# Mutations at the interface of a nanobody and a PqqD family chaperone

The target is a lasso peptide biosynthesis PqqD family chaperone from Actinomycetes, possibly a single domain of it.

Target sequence: MFNFLRRSKRPVLTSASTEYGHVVLDESRGQYWHLNDSALQILQSLRDGGDRKTTADLLVSHYGISPESARHDVDVACKELEEVGLL

Starting nanobody, numbered sequentially rather than by an antibody scheme: QVQLVESGGGLVQAGGSLRLSCAASGSISSIIAVGWYRQAPGKQRELVAVITNTGSTWYADSVEGRSTISSDNAKNTVYLQLSSLKPEDTAVYYCNAAVYTGGGVLTFEQYWGQGTQVTVSS

The two are predicted to dock like this:
Amino acid sequence: MFNFLRRSKRPVLTSASTEYGHVVLDESRGQYWHLNDSALQILQSLRDGGDRKTTADLLVSHYGISPESARHDVDVACKELEEVGLL
Amino acid sequence: QVQLVESGGGLVQAGGSLRLSCAASGSISSIIAVGWYRQAPGKQRELVAVITNTGSTWYADSVEGRSTISSDNAKNTVYLQLSSLKPEDTAVYYCNAAVYTGGGVLTFEQYWGQGTQVTVSS
Repeated sequence: MFNFLRRSKRPVLTSASTEYGHVVLDESRGQYWHLNDSALQILQSLRDGGDRKTTADLLVSHYGISPESARHDVDVACKELEEVGLL
Repeated sequence: QVQLVESGGGLVQAGGSLRLSCAASGSISSIIAVGWYRQAPGKQRELVAVITNTGSTWYADSVEGRSTISSDNAKNTVYLQLSSLKPEDTAVYYCNAAVYTGGGVLTFEQYWGQGTQVTVSS
């Protein structure tokens, strides 16, 4: 079952789990993508109004990675997600 | 490499039913989702339904309640059952497979079939 992602005045996205991560669907464009777990968490946090620092803090908390690695992962994901119109 | 072949289209009366098939071959072990799209003349292609490799399904509002997407893993085939067909369901229906590629943020690649025509008459 697909679940709604939270949004801040953005098109509605829904997501569902797969064996290797998550399918994310943009109903308005009729497109879907596959994201790993951390990419989905980053997407969800930023769409809920979080900033990059807060999002990195969530990754540190959830995955136990270094703040430097978390910030890097957030920066990379943000760029790629913006390029395809998910942010 | 994944090859997709759709079948099951045809001419059907309004109110009738059809089952579309999407048979996958090639390097299919990493297929993580299969989607059905359709495109009517003069309109943009639209996503109709999706099934993931964990069995989650999604349906567009235009077909929800009148369609079922399912899979038969023994035959490497995904089905779209359409019922209560309407003239506005007339379109070419395309199968799409998403294949997991690993690494990175966007972790997939997509493959498309050639399409099967569905024509619903009044």

Every structure and effect described here comes from computational prediction, not from measurement.

## 1. Thr107Leu

Thr107Leu, in the binder's CDR3, is predicted to diminish binding greatly. The threonine pairs backbone to backbone with the target's strand residue His34 and makes further hydrogen bonds to it. Leucine has no hydroxyl to offer, which may be why the variant cannot be placed reliably on the target. The starting design remains the running best.

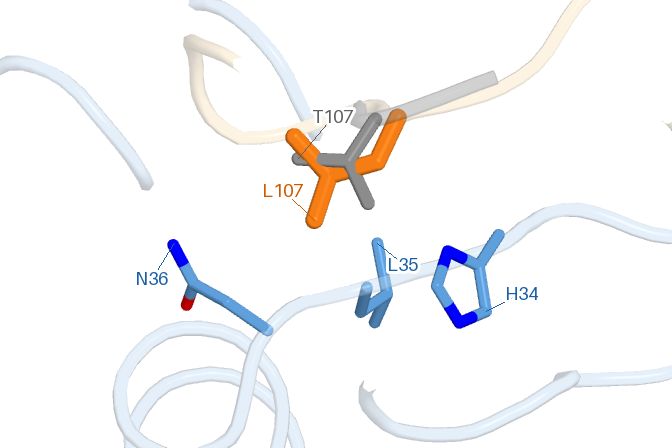
Thr107Leu, with the old side chain in gray, the new one in orange, and target His34, Leu35 and Asn36 in blue. The close-ups each come from a single predicted structure, whose polar contacts are dashed; the text counts only contacts that most of the models share.

## 2. Tyr100Leu

With Tyr100Leu in CDR3, the modelled interaction gets weaker. Tyrosine lies against target Tyr20 and His34, whereas leucine reaches only Tyr20. Nearby hydrogen bonds rearrange, and binder Ile32 loses its contact with Tyr20. A flat ring probably fits these aromatic neighbours better than a branched chain does, and the tyrosine stays.

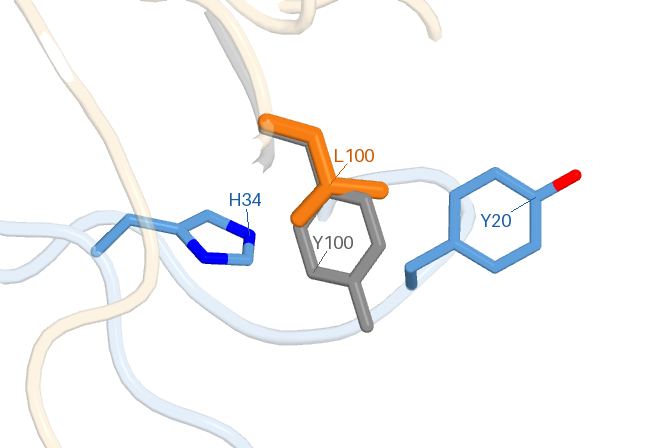
Tyr100Leu beside target Tyr20 and His34.

## 3. Tyr100Phe

The Tyr100Phe variant is predicted to bind about as well as the running best. Phenylalanine preserves the contacts with target Tyr20 and His34, suggesting that the hydroxyl adds little. The mutation is not adopted.

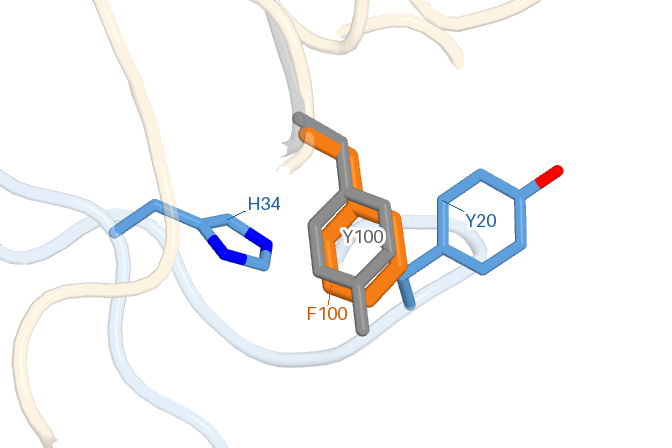
Tyr100Phe with target Tyr20 and His34.

## 4. Ile32Ser + Thr107Tyr

Ile32Ser + Thr107Tyr is expected to be a much weaker binder and is discarded. In CDR1, serine removes most of a hydrophobic side chain that touches target Tyr20 and His34. In CDR3, tyrosine puts a large ring where threonine bonds to the same histidine. No dependable complex emerges, and either mutation could be responsible.

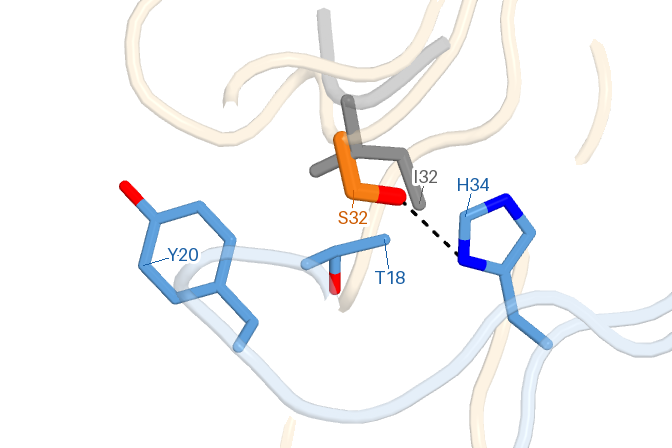
Ile32Ser near target Thr18, Tyr20 and His34.

## 5. Ile32Leu + Asn96Tyr

Together, Ile32Leu + Asn96Tyr are predicted to diminish binding sharply. The first shifts a side-chain branch beside target Tyr20 and His34, and the second replaces a compact CDR3 residue that hydrogen-bonds to target Tyr32. Crowding is plausible, but the binding geometry is too uncertain to show it. Neither mutation is kept.

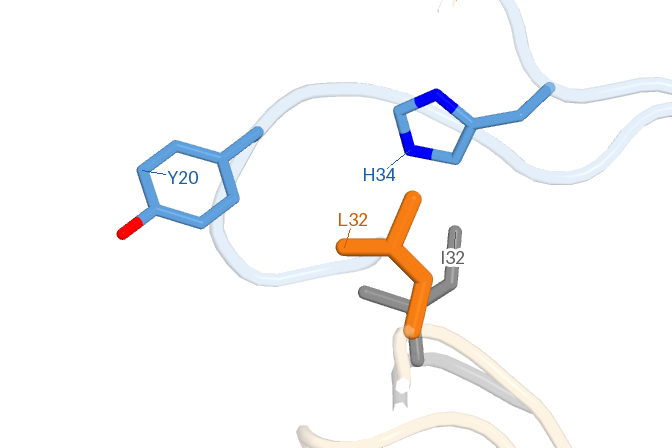
Ile32Leu next to target Tyr20 and His34.

## 6. Trp58Ser

The modelled interaction gets far weaker with Trp58Ser in CDR2. Tryptophan covers target Phe2, Leu25 and Glu27 and hydrogen-bonds to the glutamate. Serine is presumably too small to replace that broad surface, and the variant finds no convincing position on the target. The tryptophan is retained.

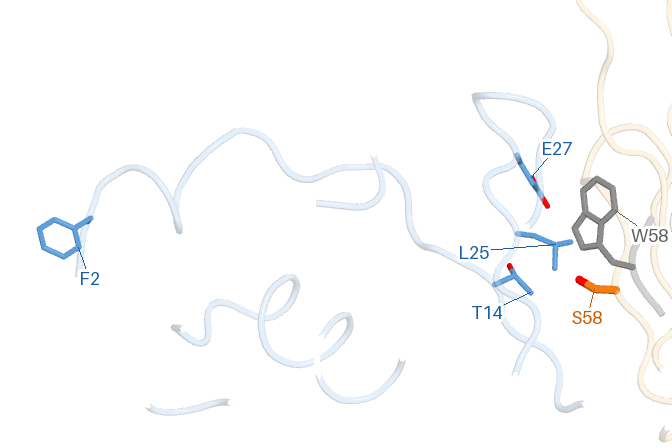
Trp58Ser with target Phe2, Thr14, Leu25 and Glu27.

## 7. Thr107Asn

Thr107Asn is predicted to boost binding, and this variant becomes the running best. Asparagine keeps the backbone pairing and a hydrogen bond with target His34, though another bond to that residue's backbone goes. Binder Val105 gains a backbone pairing with target Asn36, while binder Tyr100 loses contact with His34. A small polar side chain may let CDR3 align better along the target strand.

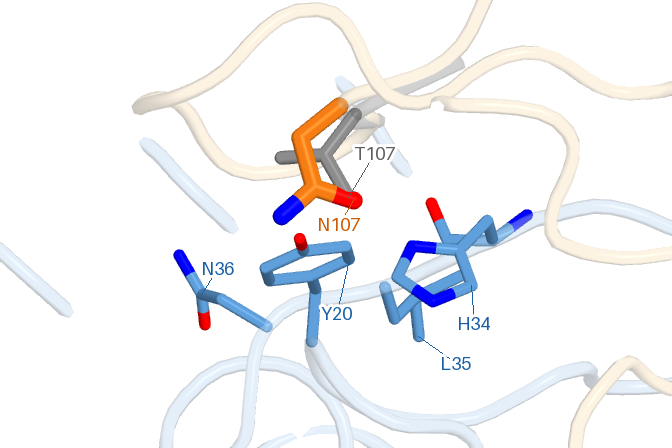
Thr107Asn among target Tyr20, His34, Leu35 and Asn36.

## 8. Thr52Leu + Ser56Ala

Predicted binding is essentially unchanged by Thr52Leu + Ser56Ala, both in CDR2. Leucine keeps the contact with target Val23 but not Thr18, and alanine gives up a marginal contact with target Ala16. The loop also loses hydrogen bonds to the target backbone at Ser17 and Glu19. New packing, of binder Ala33 on target Tyr32 and binder Tyr100 on target His34, may compensate. The pair is not carried forward.

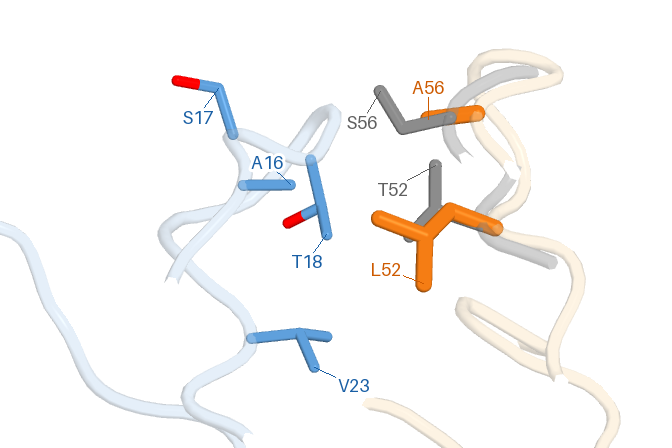
Thr52Leu + Ser56Ala beside target Ala16, Ser17, Thr18 and Val23.

## 9. Ala33Arg + Tyr100His

The Ala33Arg + Tyr100His variant is predicted to bind far worse and is set aside. The CDR1 alanine only grazes target Val23 and Tyr32, but there may be no room for a long, charged arginine. Histidine offers target Tyr20 a smaller, more polar ring than tyrosine does. The complex is poorly defined, and the two effects cannot be separated.

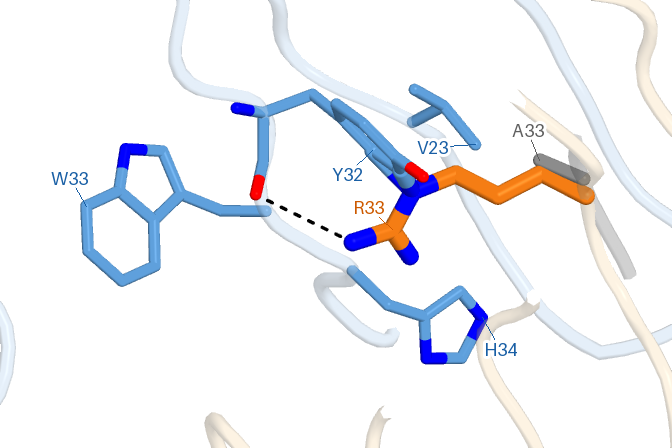
Ala33Arg near target Val23, Tyr32, Trp33 and His34.

## 10. Ala98Leu

With Ala98Leu in CDR3, the modelled interaction gets stronger. Alanine touches only target Tyr32, while leucine extends to Trp33 as well. The backbones of binder Gly35 and Asn96 also gain hydrogen bonds to that tyrosine. The larger hydrophobic side chain appears to fill spare room against the aromatic strand. It joins Asn107 in the running best.

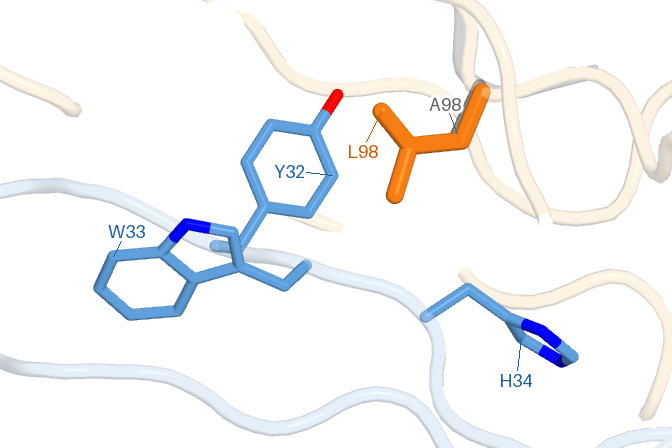
Ala98Leu with target Tyr32, Trp33 and His34.

## 11. Thr52Gln + Tyr100Arg

A much weaker binder is expected from Thr52Gln + Tyr100Arg, so neither is kept. Flexible glutamine replaces a compact threonine resting on target Thr18 and Val23, and arginine replaces the ring against target Tyr20. Losing that ring could matter, as variant 2 suggests, but there is no trustworthy arrangement to inspect and neither mutation is tested alone.

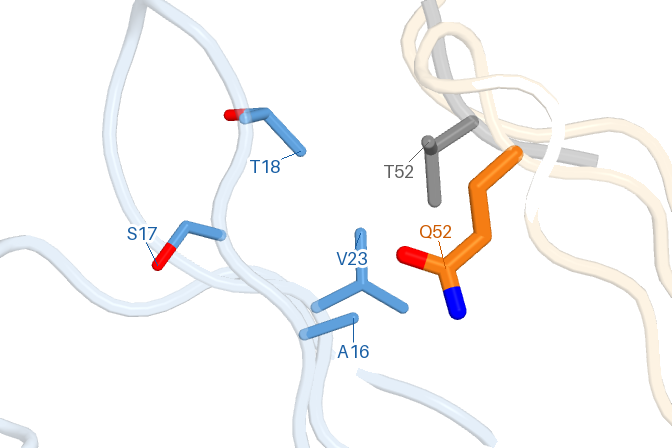
Thr52Gln next to target Ala16, Ser17, Thr18 and Val23.

## 12. Val50Trp

Val50Trp, in CDR2, is predicted to diminish binding severely. Valine sits against target Tyr32, whereas tryptophan meets target Ala16 instead. Binder Asn96 also stops packing against the tyrosine, and binder Leu106 loses target Glu80. The indole seems too bulky for the snug fit around Tyr32, and the valine stays.

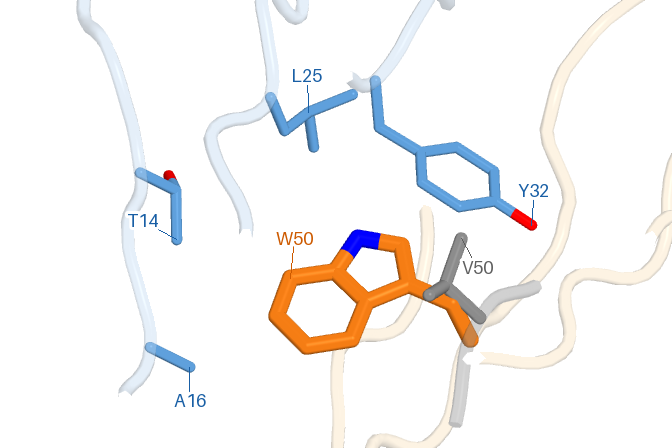
Val50Trp among target Thr14, Ala16, Leu25 and Tyr32.

## 13. Tyr100Asp

Carrying Tyr100Asp, the nanobody is predicted to bind much worse. Aspartate scarcely reaches target Tyr20. Binder Ile32 loses that residue too, binder Thr52 leaves target Val23, and the backbone pairing of binder Val105 with target Asn36 disappears. A short, charged side chain is probably a poor substitute for a ring that supports neighbouring contacts. The mutation is dropped.

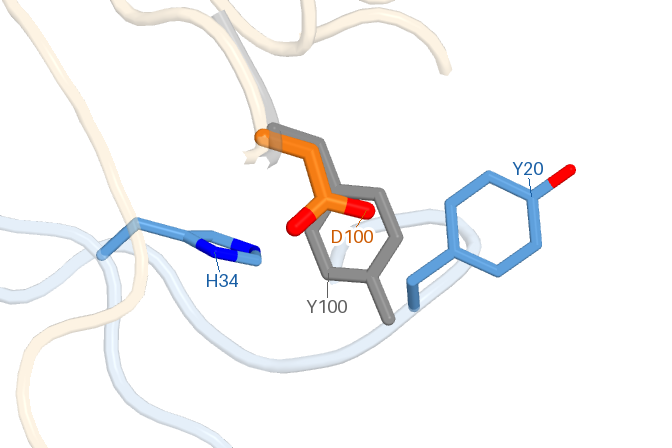
Tyr100Asp beside target Tyr20 and His34.

## 14. Phe108Ser

Phe108Ser, in CDR3, leaves the modelled interaction about as strong as before. Packing against target Trp33 and His34 dwindles to a faint touch on the histidine, while binder Gln110 gains a hydrogen bond to the backbone of target Tyr32. Either the ring contributes little or the new bond offsets its loss. The running best is unchanged.

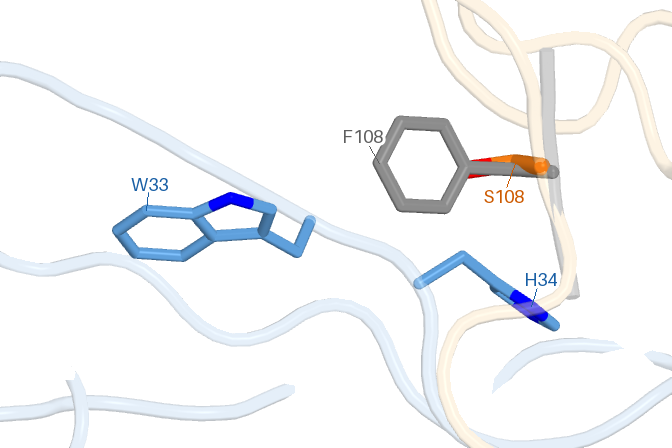
Phe108Ser with target Trp33 and His34.

## 15. Tyr100Phe

Tyr100Phe, now alongside binder Leu98 and Asn107, again makes little difference to predicted binding. Both rings rest against target Tyr20, supporting the inference that the ring matters more than its hydroxyl. Tyrosine is retained.

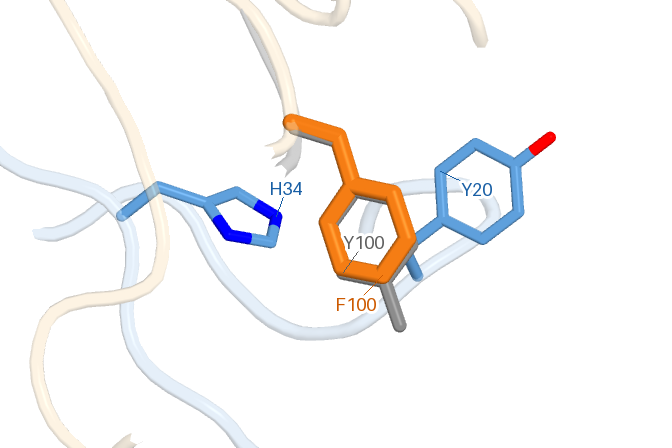
Tyr100Phe near target Tyr20 and His34.

## 16. Asn107Tyr + Phe108Ser

The Asn107Tyr + Phe108Ser variant is expected to be a far weaker binder and is rejected. The new tyrosine bonds to target Asn36 but loses asparagine's hydrogen bonds with target His34, including the backbone pairing. Binder Gly104 and Val105 lose their bonds to Asn36, and the serine again only brushes His34. Because Phe108Ser alone is neutral, the likely cause is the bulky tyrosine displacing CDR3 from the strand.

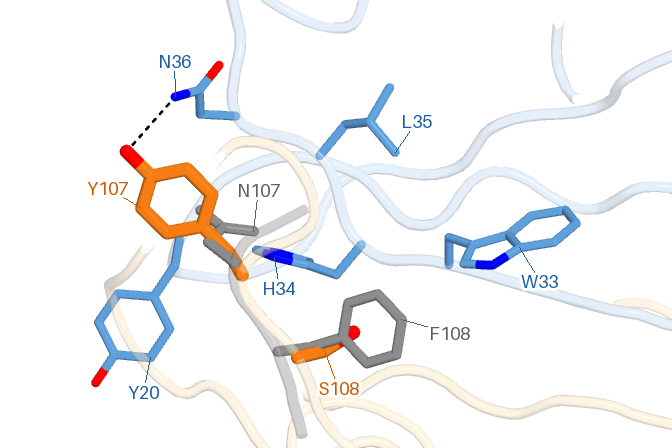
Asn107Tyr + Phe108Ser with target Tyr20, Trp33, His34, Leu35 and Asn36.

## 17. Ile32Val + Phe108His

Ile32Val + Phe108His is predicted to bind better and becomes the running best. Valine keeps the contacts with target Tyr20 and His34 and adds Thr18. Histidine preserves ring packing against target Trp33 and His34 while adding a hydrogen bond to the His34 backbone, something a phenyl ring cannot offer. Binder Tyr100 also regains His34, although binder Leu47 loses target Tyr32. Either mutation, or both, could account for the gain.

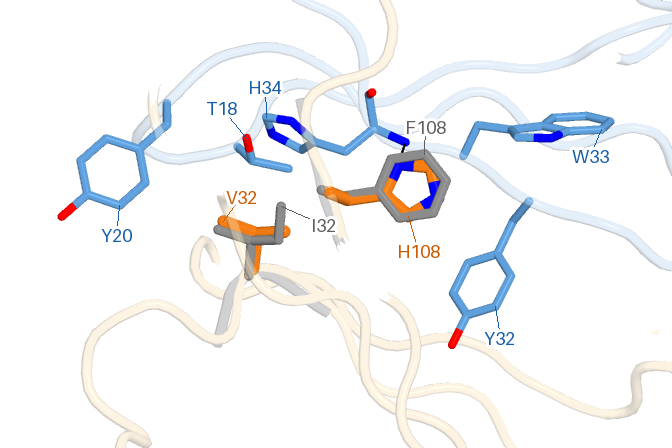
Ile32Val + Phe108His among target Thr18, Tyr20, Tyr32, Trp33 and His34.

## What the target wants from a binder

The best design overall carries Ile32Val + Ala98Leu + Thr107Asn + Phe108His. It is predicted to bind far better than the starting nanobody, with a confidently modelled interface.

Final sequence: QVQLVESGGGLVQAGGSLRLSCAASGSISSIVAVGWYRQAPGKQRELVAVITNTGSTWYADSVEGRSTISSDNAKNTVYLQLSSLKPEDTAVYYCNALVYTGGGVLNHEQYWGQGTQVTVSS

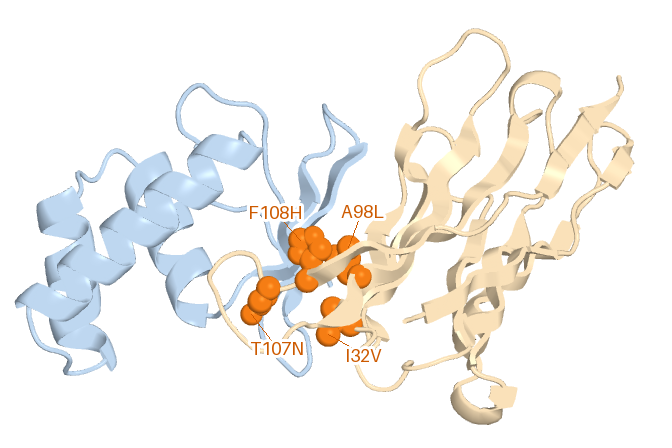
The final complex, with the target in pale blue, the binder in pale orange and the side chains that differ from the start as orange spheres.

The predictions favor a binder built around the target's stretch from Tyr32 to Asn36. CDR3 pairs with its backbone and does best with a small polar residue at binder position 107, asparagine ahead of threonine. Leucine is preferred to alanine at 98, against target Tyr32 and Trp33. Binder position 108 is more tolerant, with histidine offering both packing and a hydrogen bond.

Around this core, the predictions favor tyrosine or phenylalanine at binder position 100 and a branched hydrophobic residue at 32, both facing target Tyr20, along with compact valine at 50 and broad tryptophan at 58. Binder Val105 and Leu106 reach the target helix bearing Glu80, and binder Asn53 and Thr54 bond to the backbone of target Glu19 and Ser17, though no variant tests these positions.

The changes to avoid are leucine or tyrosine at binder position 107, great bulk at 50, a tiny side chain at 58, and loss of the ring at 100, especially for a charged group.